User: How can a helical minibinder grip a strand surface of small hydrophobic side chains and exposed backbone, bordered by loops rich in glycine and proline? The target is a DUF3224 domain-containing protein from an Acidobacteriota bacterium.

Target sequence: MLGDLLYEETGQVTGIEVLPPEDGGVVLKVSLQAAGTIQGVAHTSIWTYTSTTRPDGSVFGQGRGVMTTADGDVVHLLGRASDQSGGPGSPTRYRGAFHFHTQSEKFSRLNGIAAVFEYDVEADGSSKAKIWEWT

Starting binder: MKRAFRRLKNILYLLFNYFPRSGKSAEEFKKDAEYLLESAKSFFSSEESKEERKELYDLLEELEREFRKQ

Modelled complex:
Amino acid sequence: MLGDLLYEETGQVTGIEVLPPEDGGVVLKVSLQAAGTIQGVAHTSIWTYTSTTRPDGSVFGQGRGVMTTADGDVVHLLGRASDQSGGPGSPTRYRGAFHFHTQSEKFSRLNGIAAVFEYDVEADGSSKAKIWEWT
Amino acid sequence: MKRAFRRLKNILYLLFNYFPRSGKSAEEFKKDAEYLLESAKSFFSSEESKEERKELYDLLEELEREFRKQ
Repeated sequence: MLGDLLYEETGQVTGIEVLPPEDGGVVLKVSLQAAGTIQGVAHTSIWTYTSTTRPDGSVFGQGRGVMTTADGDVVHLLGRASDQSGGPGSPTRYRGAFHFHTQSEKFSRLNGIAAVFEYDVEADGSSKAKIWEWT
Repeated sequence: MKRAFRRLKNILYLLFNYFPRSGKSAEEFKKDAEYLLESAKSFFSSEESKEERKELYDLLEELEREFRKQ
């Protein structure tokens, strides 16, 4: 069951590196800066993830984000996903899971939950993401 | 197989769209895109993939040409 929308962001890809291949797969390292809301509170965040494209057409992503709020909250996010895109002009549509780690008292409940997410990137490097609690 | 080549093509467009914003040169774009396609050797194992491989290298040549117009 999907619960509350926890997190929303828009962002911009800030870096792409082609890394050495793994198991016949092509590997990209992607950097991203983003801003949005977490439980209604404004945040900014930075992210780094790898995207592995395999010969069977599957794409697996995994990465980390660090988000901060104006009050000084720091929330770490860990994500793994598969890319669901399959049509022309659909460069990235990750669907997957996130977990949180924070010492913030305001957001401490996030340490105990699992979440699912959607993350879409356009050809120009602009992105949108949403995260829901999985109950 | 066609899904895999579509994904490689999308990566080429992603590099093409990103690299000018990062201040990278056409030479850097070409080098990294060629490394990408060489890293994808395992994608080129069937007769059908030969034509798709050529399409990818032709696209790279076209994108490099467009990049240099910047």

Reply: It has to cover nonpolar patches while satisfying the polar groups it buries, and its first two helices face this site. All structures and binding effects here are model predictions, so experiments might show something different.

User: The baseline is the best design so far, and substitutions are always in the binder. What does Phe43Trp + Lys69Ala do? Phe43, in helix 2, touches target Val26, Thr53, Arg54 and Pro55; Lys69, in helix 3, has no lasting contact.

Reply: The modelled interface improves, and this becomes the baseline. Trp43 keeps those contacts and hydrogen-bonds to the target's Gly24 backbone, while Ala69 stays unengaged. The indole NH plausibly helps, though the pair does not separate the two effects.

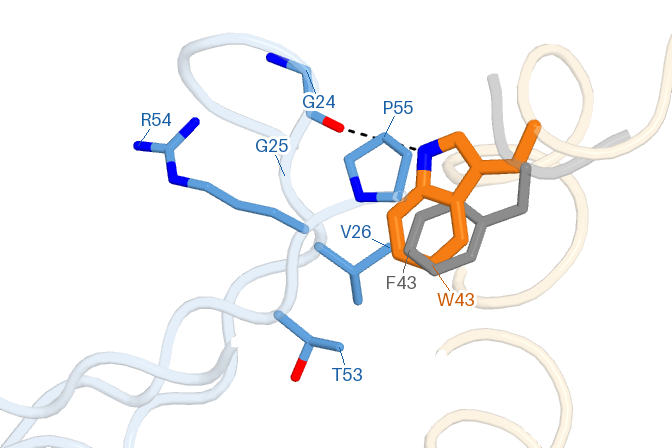
Phe43Trp, with the old side chain gray, the new one orange, and target residues including Gly24, Val26 and Pro55 blue. In every panel, a dashed line is a polar contact in that particular model; some don't hold up in repeat predictions, and the text doesn't count them.

User: And Arg3Ser + Arg21Thr, in helix 1? Arg3 rests against target Gly57, and Arg21 hydrogen-bonds to the backbone of target Val13 and Asp124.

Reply: The predicted effect is negative. Ser3 only grazes the target, and Thr21 has no stable partner. Both may be too short, but either could account for the loss.

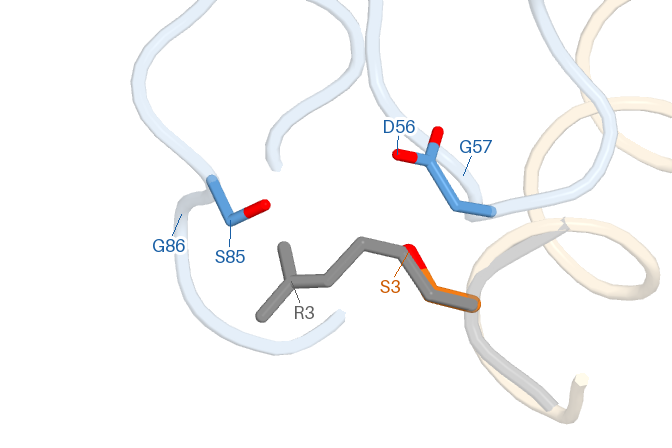
Arg3Ser beside target Asp56, Gly57, Ser85 and Gly86.

User: What about Arg3Phe alone, at that contact with target Gly57?

Reply: The modelled interface deteriorates sharply. Phe3 merely brushes target Asp56, Gly57 and Gly86, and binder Leu36 loses target Val18. A ring without hydrogen-bond donors probably suits this polar patch poorly.

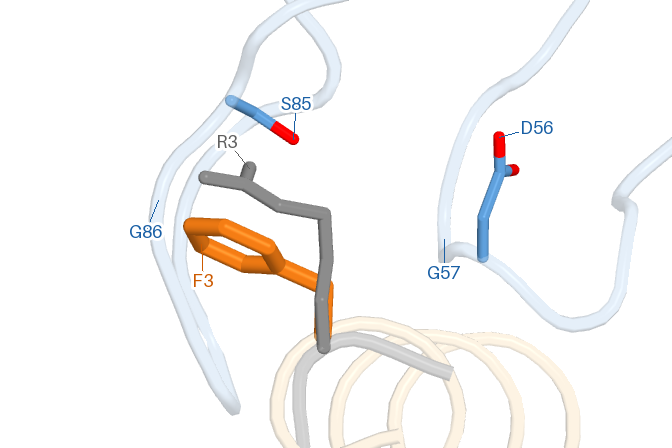
Arg3Phe beside target Asp56, Gly57, Ser85 and Gly86.

User: Arg6, in helix 1, has no persistent contact in the baseline. What comes of Arg6Gln?

Reply: The predicted effect is neutral, so Arg6 stays. Gln6 meets target Gly87 and Pro88, and binder Asn10 gains backbone hydrogen bonds, but contacts lost by binder Leu15 and Asn17 may offset that.

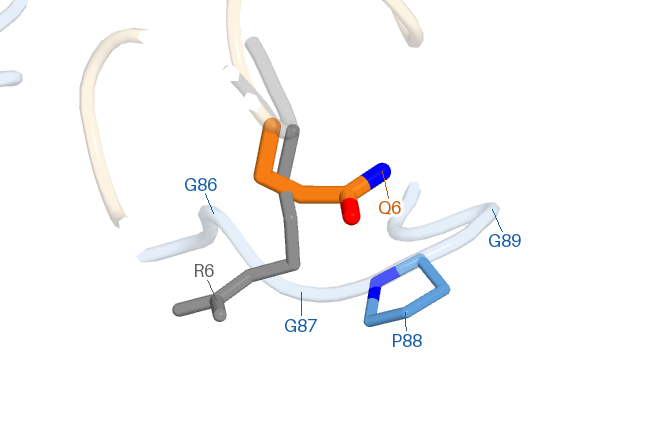
Arg6Gln at the target loop from Gly86 to Gly89.

User: How does Asp32Glu fare, in helix 2, where Asp32 just skims target Val18?

Reply: The modelled interface holds level, and the baseline stands. Glu32 reaches target Val18 and hydrogen-bonds to its backbone, while binder Leu15 loses that same residue, suggesting an even trade.

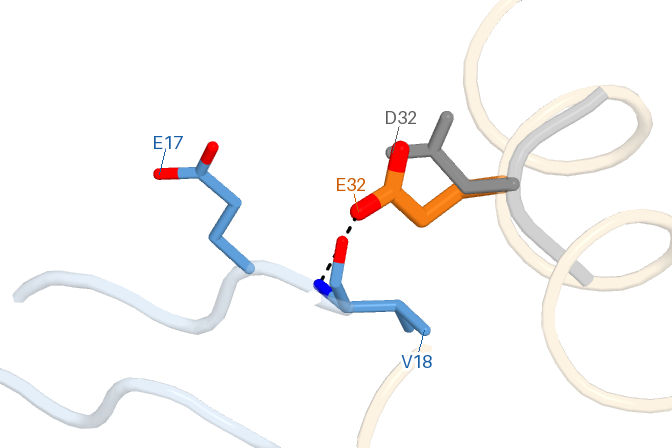
Asp32Glu near target Glu17 and Val18.

User: In helix 1, Tyr18 leans on target Ile16. What happens with Tyr18Thr?

Reply: The modelled interface improves greatly, making this the baseline. Thr18 sits against target Gly15 and Ile16, and binder Asn17 gains contact with target Asp124. Glycine leaves the strand flat here, so a compact side chain may let the helix settle more closely.

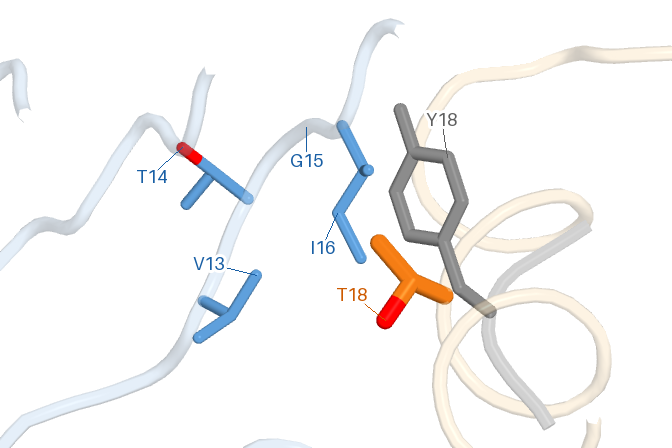
Tyr18Thr over the target strand from Val13 to Ile16.

User: What about Leu14Phe, a helical turn away? Leu14 touches target Ile16 and Ala123.

Reply: Its predicted effect is negative. Phe14 adds target Val121 and binder Ser22 gains a backbone hydrogen bond, but binder Thr18 leaves target Gly15. The ring may disturb the neighboring fit.

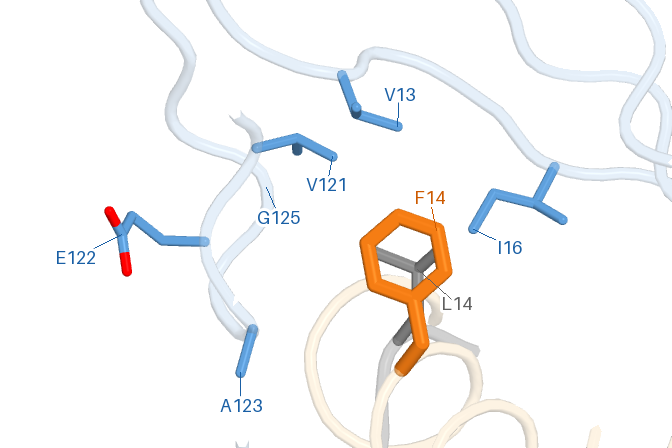
Leu14Phe among target Ile16, Val121 and Ala123.

User: And Leu15Phe next door, where leucine covers target Ile16 and Val18?

Reply: Here the modelled interface deteriorates severely. Phe15 retains only Ile16. Binder Thr18 shifts from target Gly15 and Ile16 to Val13, and binder Arg21 loses its bond to target Asp124. Extra bulk probably unseats this end of the helix.

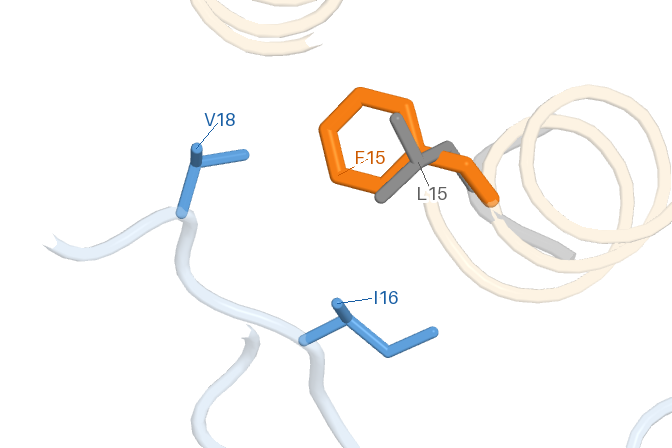
Leu15Phe beside target Ile16 and Val18.

User: Ala4, early in helix 1, touches target Pro55. What does Ala4Ser do?

Reply: The prediction is essentially unchanged, so alanine remains. Ser4 keeps the contact and hydrogen-bonds to that proline's backbone, while binder Trp43 loses target Gly25. The new bond may only repay the cost of taking a hydroxyl out of water.

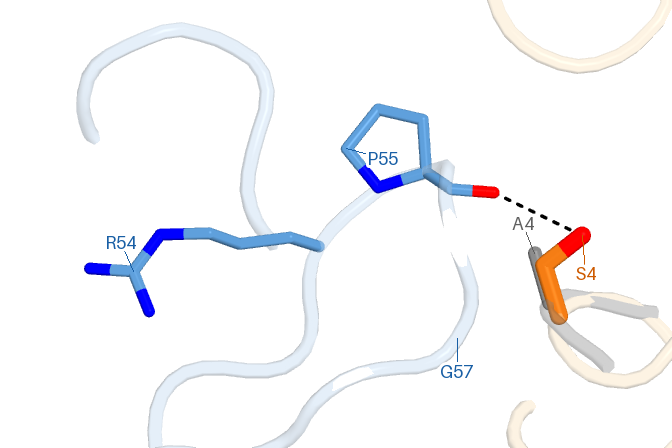
Ala4Ser near target Arg54, Pro55 and Gly57.

User: What about Trp43Val? Trp43 bonds to the target's Gly24 backbone and spans its Gly25, Val26, Thr53, Arg54 and Pro55.

Reply: The predicted effect is strongly negative. Val43 picks up target Pro21 but gives up Thr53, Arg54 and the hydrogen bond; binder Leu15 and Thr18 also lose contacts. Valine seems too small to bridge these strands.

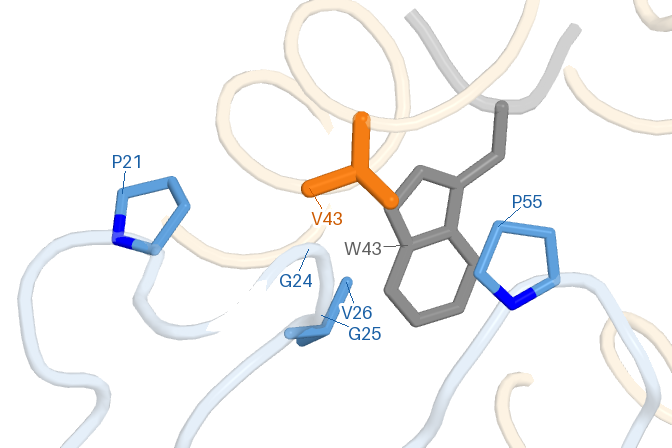
Trp43Val, with the old binder laid onto the new pose, near target Pro21, Gly24, Val26 and Pro55.

User: And Arg7Tyr, in helix 1? Arg7 lies along target Thr53, Gly57, Val59 and Asp83, bonding to the Gly57 backbone and forming a salt bridge with Asp83.

Reply: The modelled interface deteriorates markedly. Tyr7 touches the same residues and hydrogen-bonds to Asp83, but lacks the salt bridge and the backbone bond. Positive charge therefore appears to matter beyond filling the space.

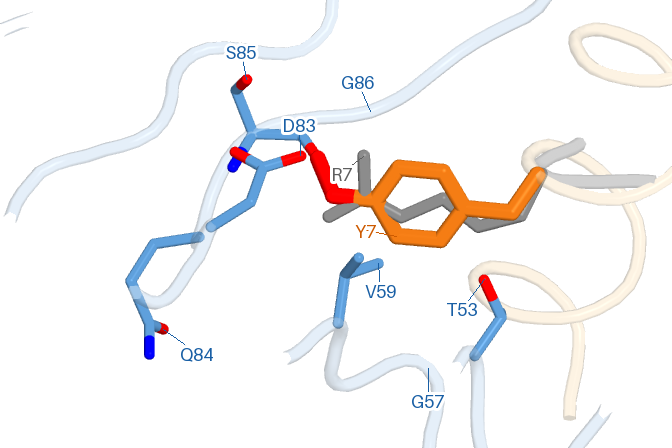
Arg7Tyr among target Thr53, Gly57, Val59 and Asp83.

User: In this baseline, Arg3 only brushes target Asp56, Gly57, Ser85 and Gly86. What follows from Arg3Trp?

Reply: A large negative effect is predicted. Trp3 settles against target Gly57 and Ser85, yet distant binder Arg21 loses its bond to target Asp124. As with phenylalanine, a rigid ring may be a poor replacement for a flexible, charged donor.

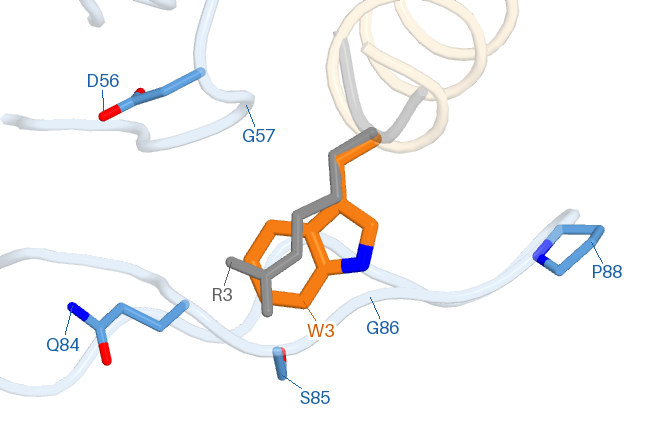
Arg3Trp near target Asp56, Gly57, Gln84 and Ser85.

User: Arg6 now touches target Pro88. How does Arg6Tyr fare?

Reply: The predicted effect is positive, and Tyr6 joins the baseline. It covers target Gly87 and Pro88, while binder Arg3 bonds to the target's Asp56 backbone and binder Thr18 reaches target Val13. Glutamine met the same loop residues without benefit on an earlier baseline, so the flat aromatic face may be what counts.

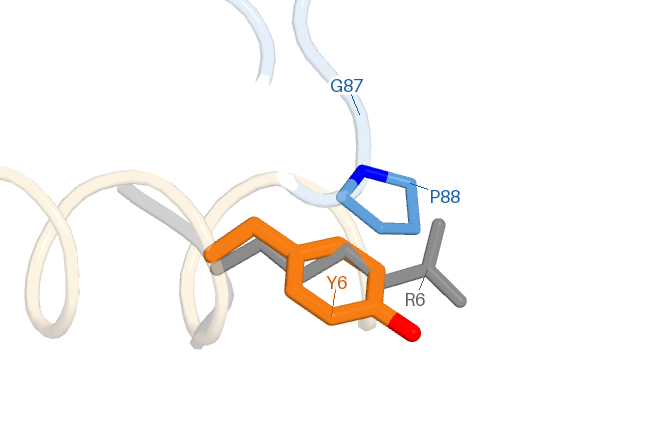
Arg6Tyr beside target Gly87 and Pro88.

User: What does Ala69Lys do, restoring the original residue at a helix 3 position with no stable target contact?

Reply: The modelled interface is about the same, and Ala69 stays. Lysine finds no partner either, which points to Trp43 as the source of the earlier joint gain.

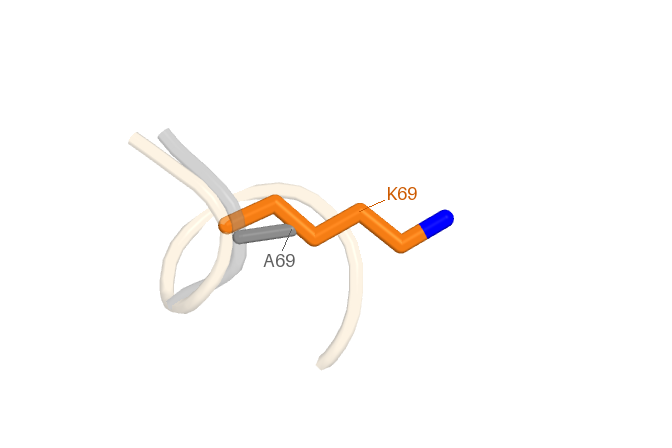
Ala69Lys, with no target residue close enough to draw.

User: And Leu36Val, in helix 2, where leucine meets target Val18 and Val26?

Reply: The predicted effect is neutral, leaving the baseline as it is. Val36 keeps both contacts, with some reshuffling elsewhere, so this patch apparently accepts either aliphatic shape.

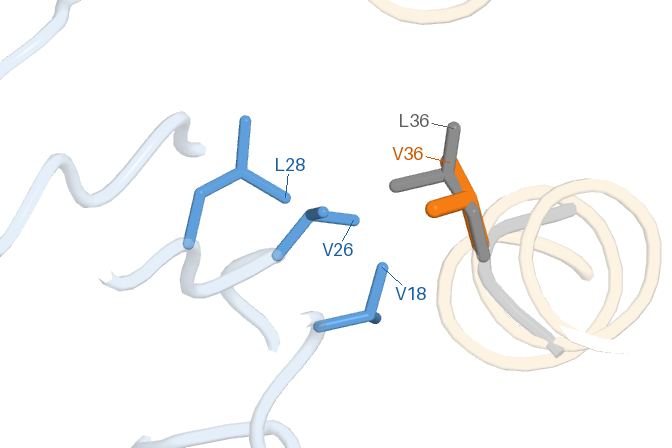
Leu36Val near target Val18, Val26 and Leu28.

User: What about Lys9Ala + Leu14Phe, in helix 1? Lys9 has no regular partner, and Leu14 still touches target Ile16 and Ala123.

Reply: The modelled interface deteriorates. Ala9 remains unengaged and Phe14 adds target Val13 and Val121, but binder Thr18 loses target Val13 and Gly15. Despite new backbone bonds from binder Arg7 and Asn10, the pattern resembles Leu14Phe alone, making the ring the likelier cause.

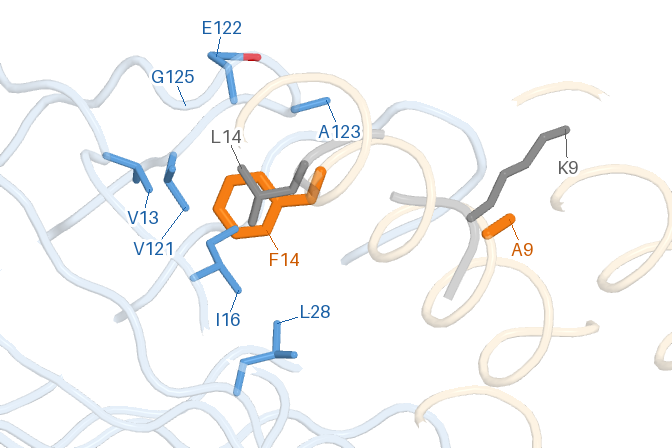
Leu14Phe, from Lys9Ala + Leu14Phe, among target Val13, Ile16, Val121 and Ala123.

User: Ser45 sits in a binder loop without lasting target contact. What comes of Ser45Pro?

Reply: Little changes in the prediction, so serine stays. Pro45 likewise makes no stable contact, which probably explains it, although binder Arg21 gains target Gln12.

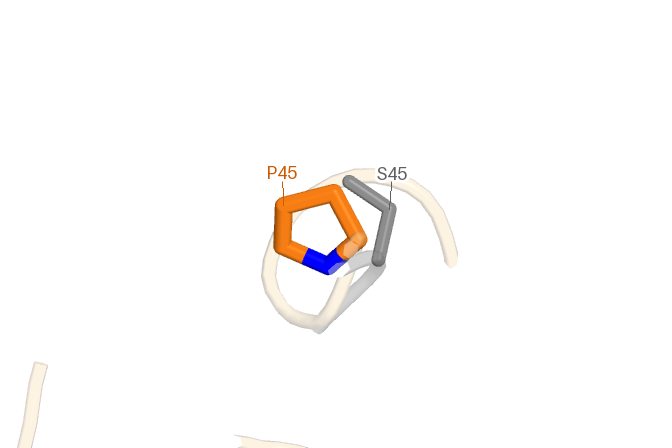
Ser45Pro, with no target residue near enough to show.

User: And Leu14Phe by itself on this baseline, replacing the leucine against target Ile16 and Ala123?

Reply: Again the predicted effect is negative. Phe14 adds target Val13, Leu28 and Val121, but binder Arg3 loses its bond to target Asp56, and binder Thr18 loses target Gly15. That Gly15 loss accompanies every Phe14 design, suggesting that the ring gains its contacts at the expense of the helix's fit.

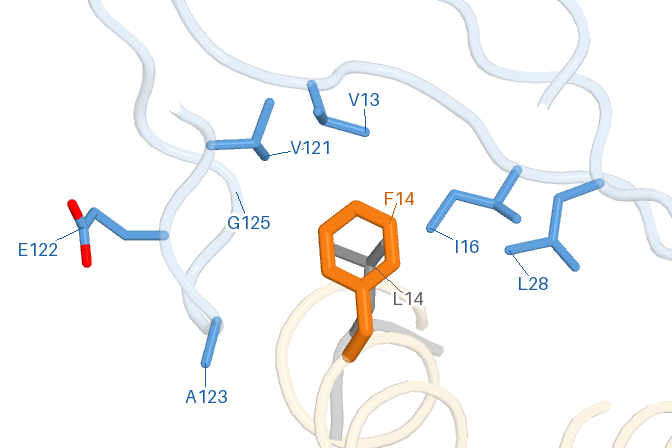
Leu14Phe among target Val13, Ile16, Leu28, Val121 and Ala123.

User: Which design is best overall?

Reply: The one carrying Arg6Tyr + Tyr18Thr + Phe43Trp + Lys69Ala. Its modelled interface improves greatly over the start and is predicted with confidence.

Final binder: MKRAFYRLKNILYLLFNTFPRSGKSAEEFKKDAEYLLESAKSWFSSEESKEERKELYDLLEELEREFRAQ

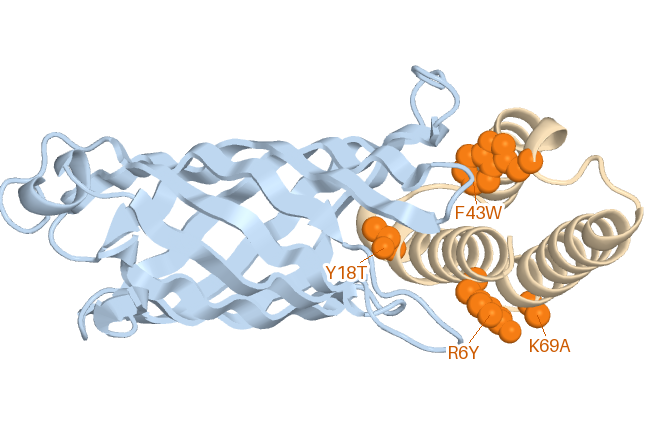
The final complex, with the target pale blue, the binder pale orange and side chains that differ from the start as orange spheres.

User: What does this target want from a binder?

Reply: The predictions favor arginines at binder positions 3 and 7, where they donate hydrogen bonds to exposed backbone and Arg7 pairs with target Asp83. They favor aromatics in particular places: Tyr6 against target Gly87 and Pro88, and Trp43 bridging target Val26 and Pro55 while bonding to Gly24.

Around target Ile16, they favor modest size, with leucines at binder positions 14 and 15 and compact Thr18 over target Gly15. Binder position 36 accepts leucine or valine, and the substitutions at 45 and 69 make little difference.

The predictions argue against rings at binder positions 3, 7, 14, 15 and 18, and against shrinking position 43 to valine. An added contact is best judged together with what the rest of the helix gives up.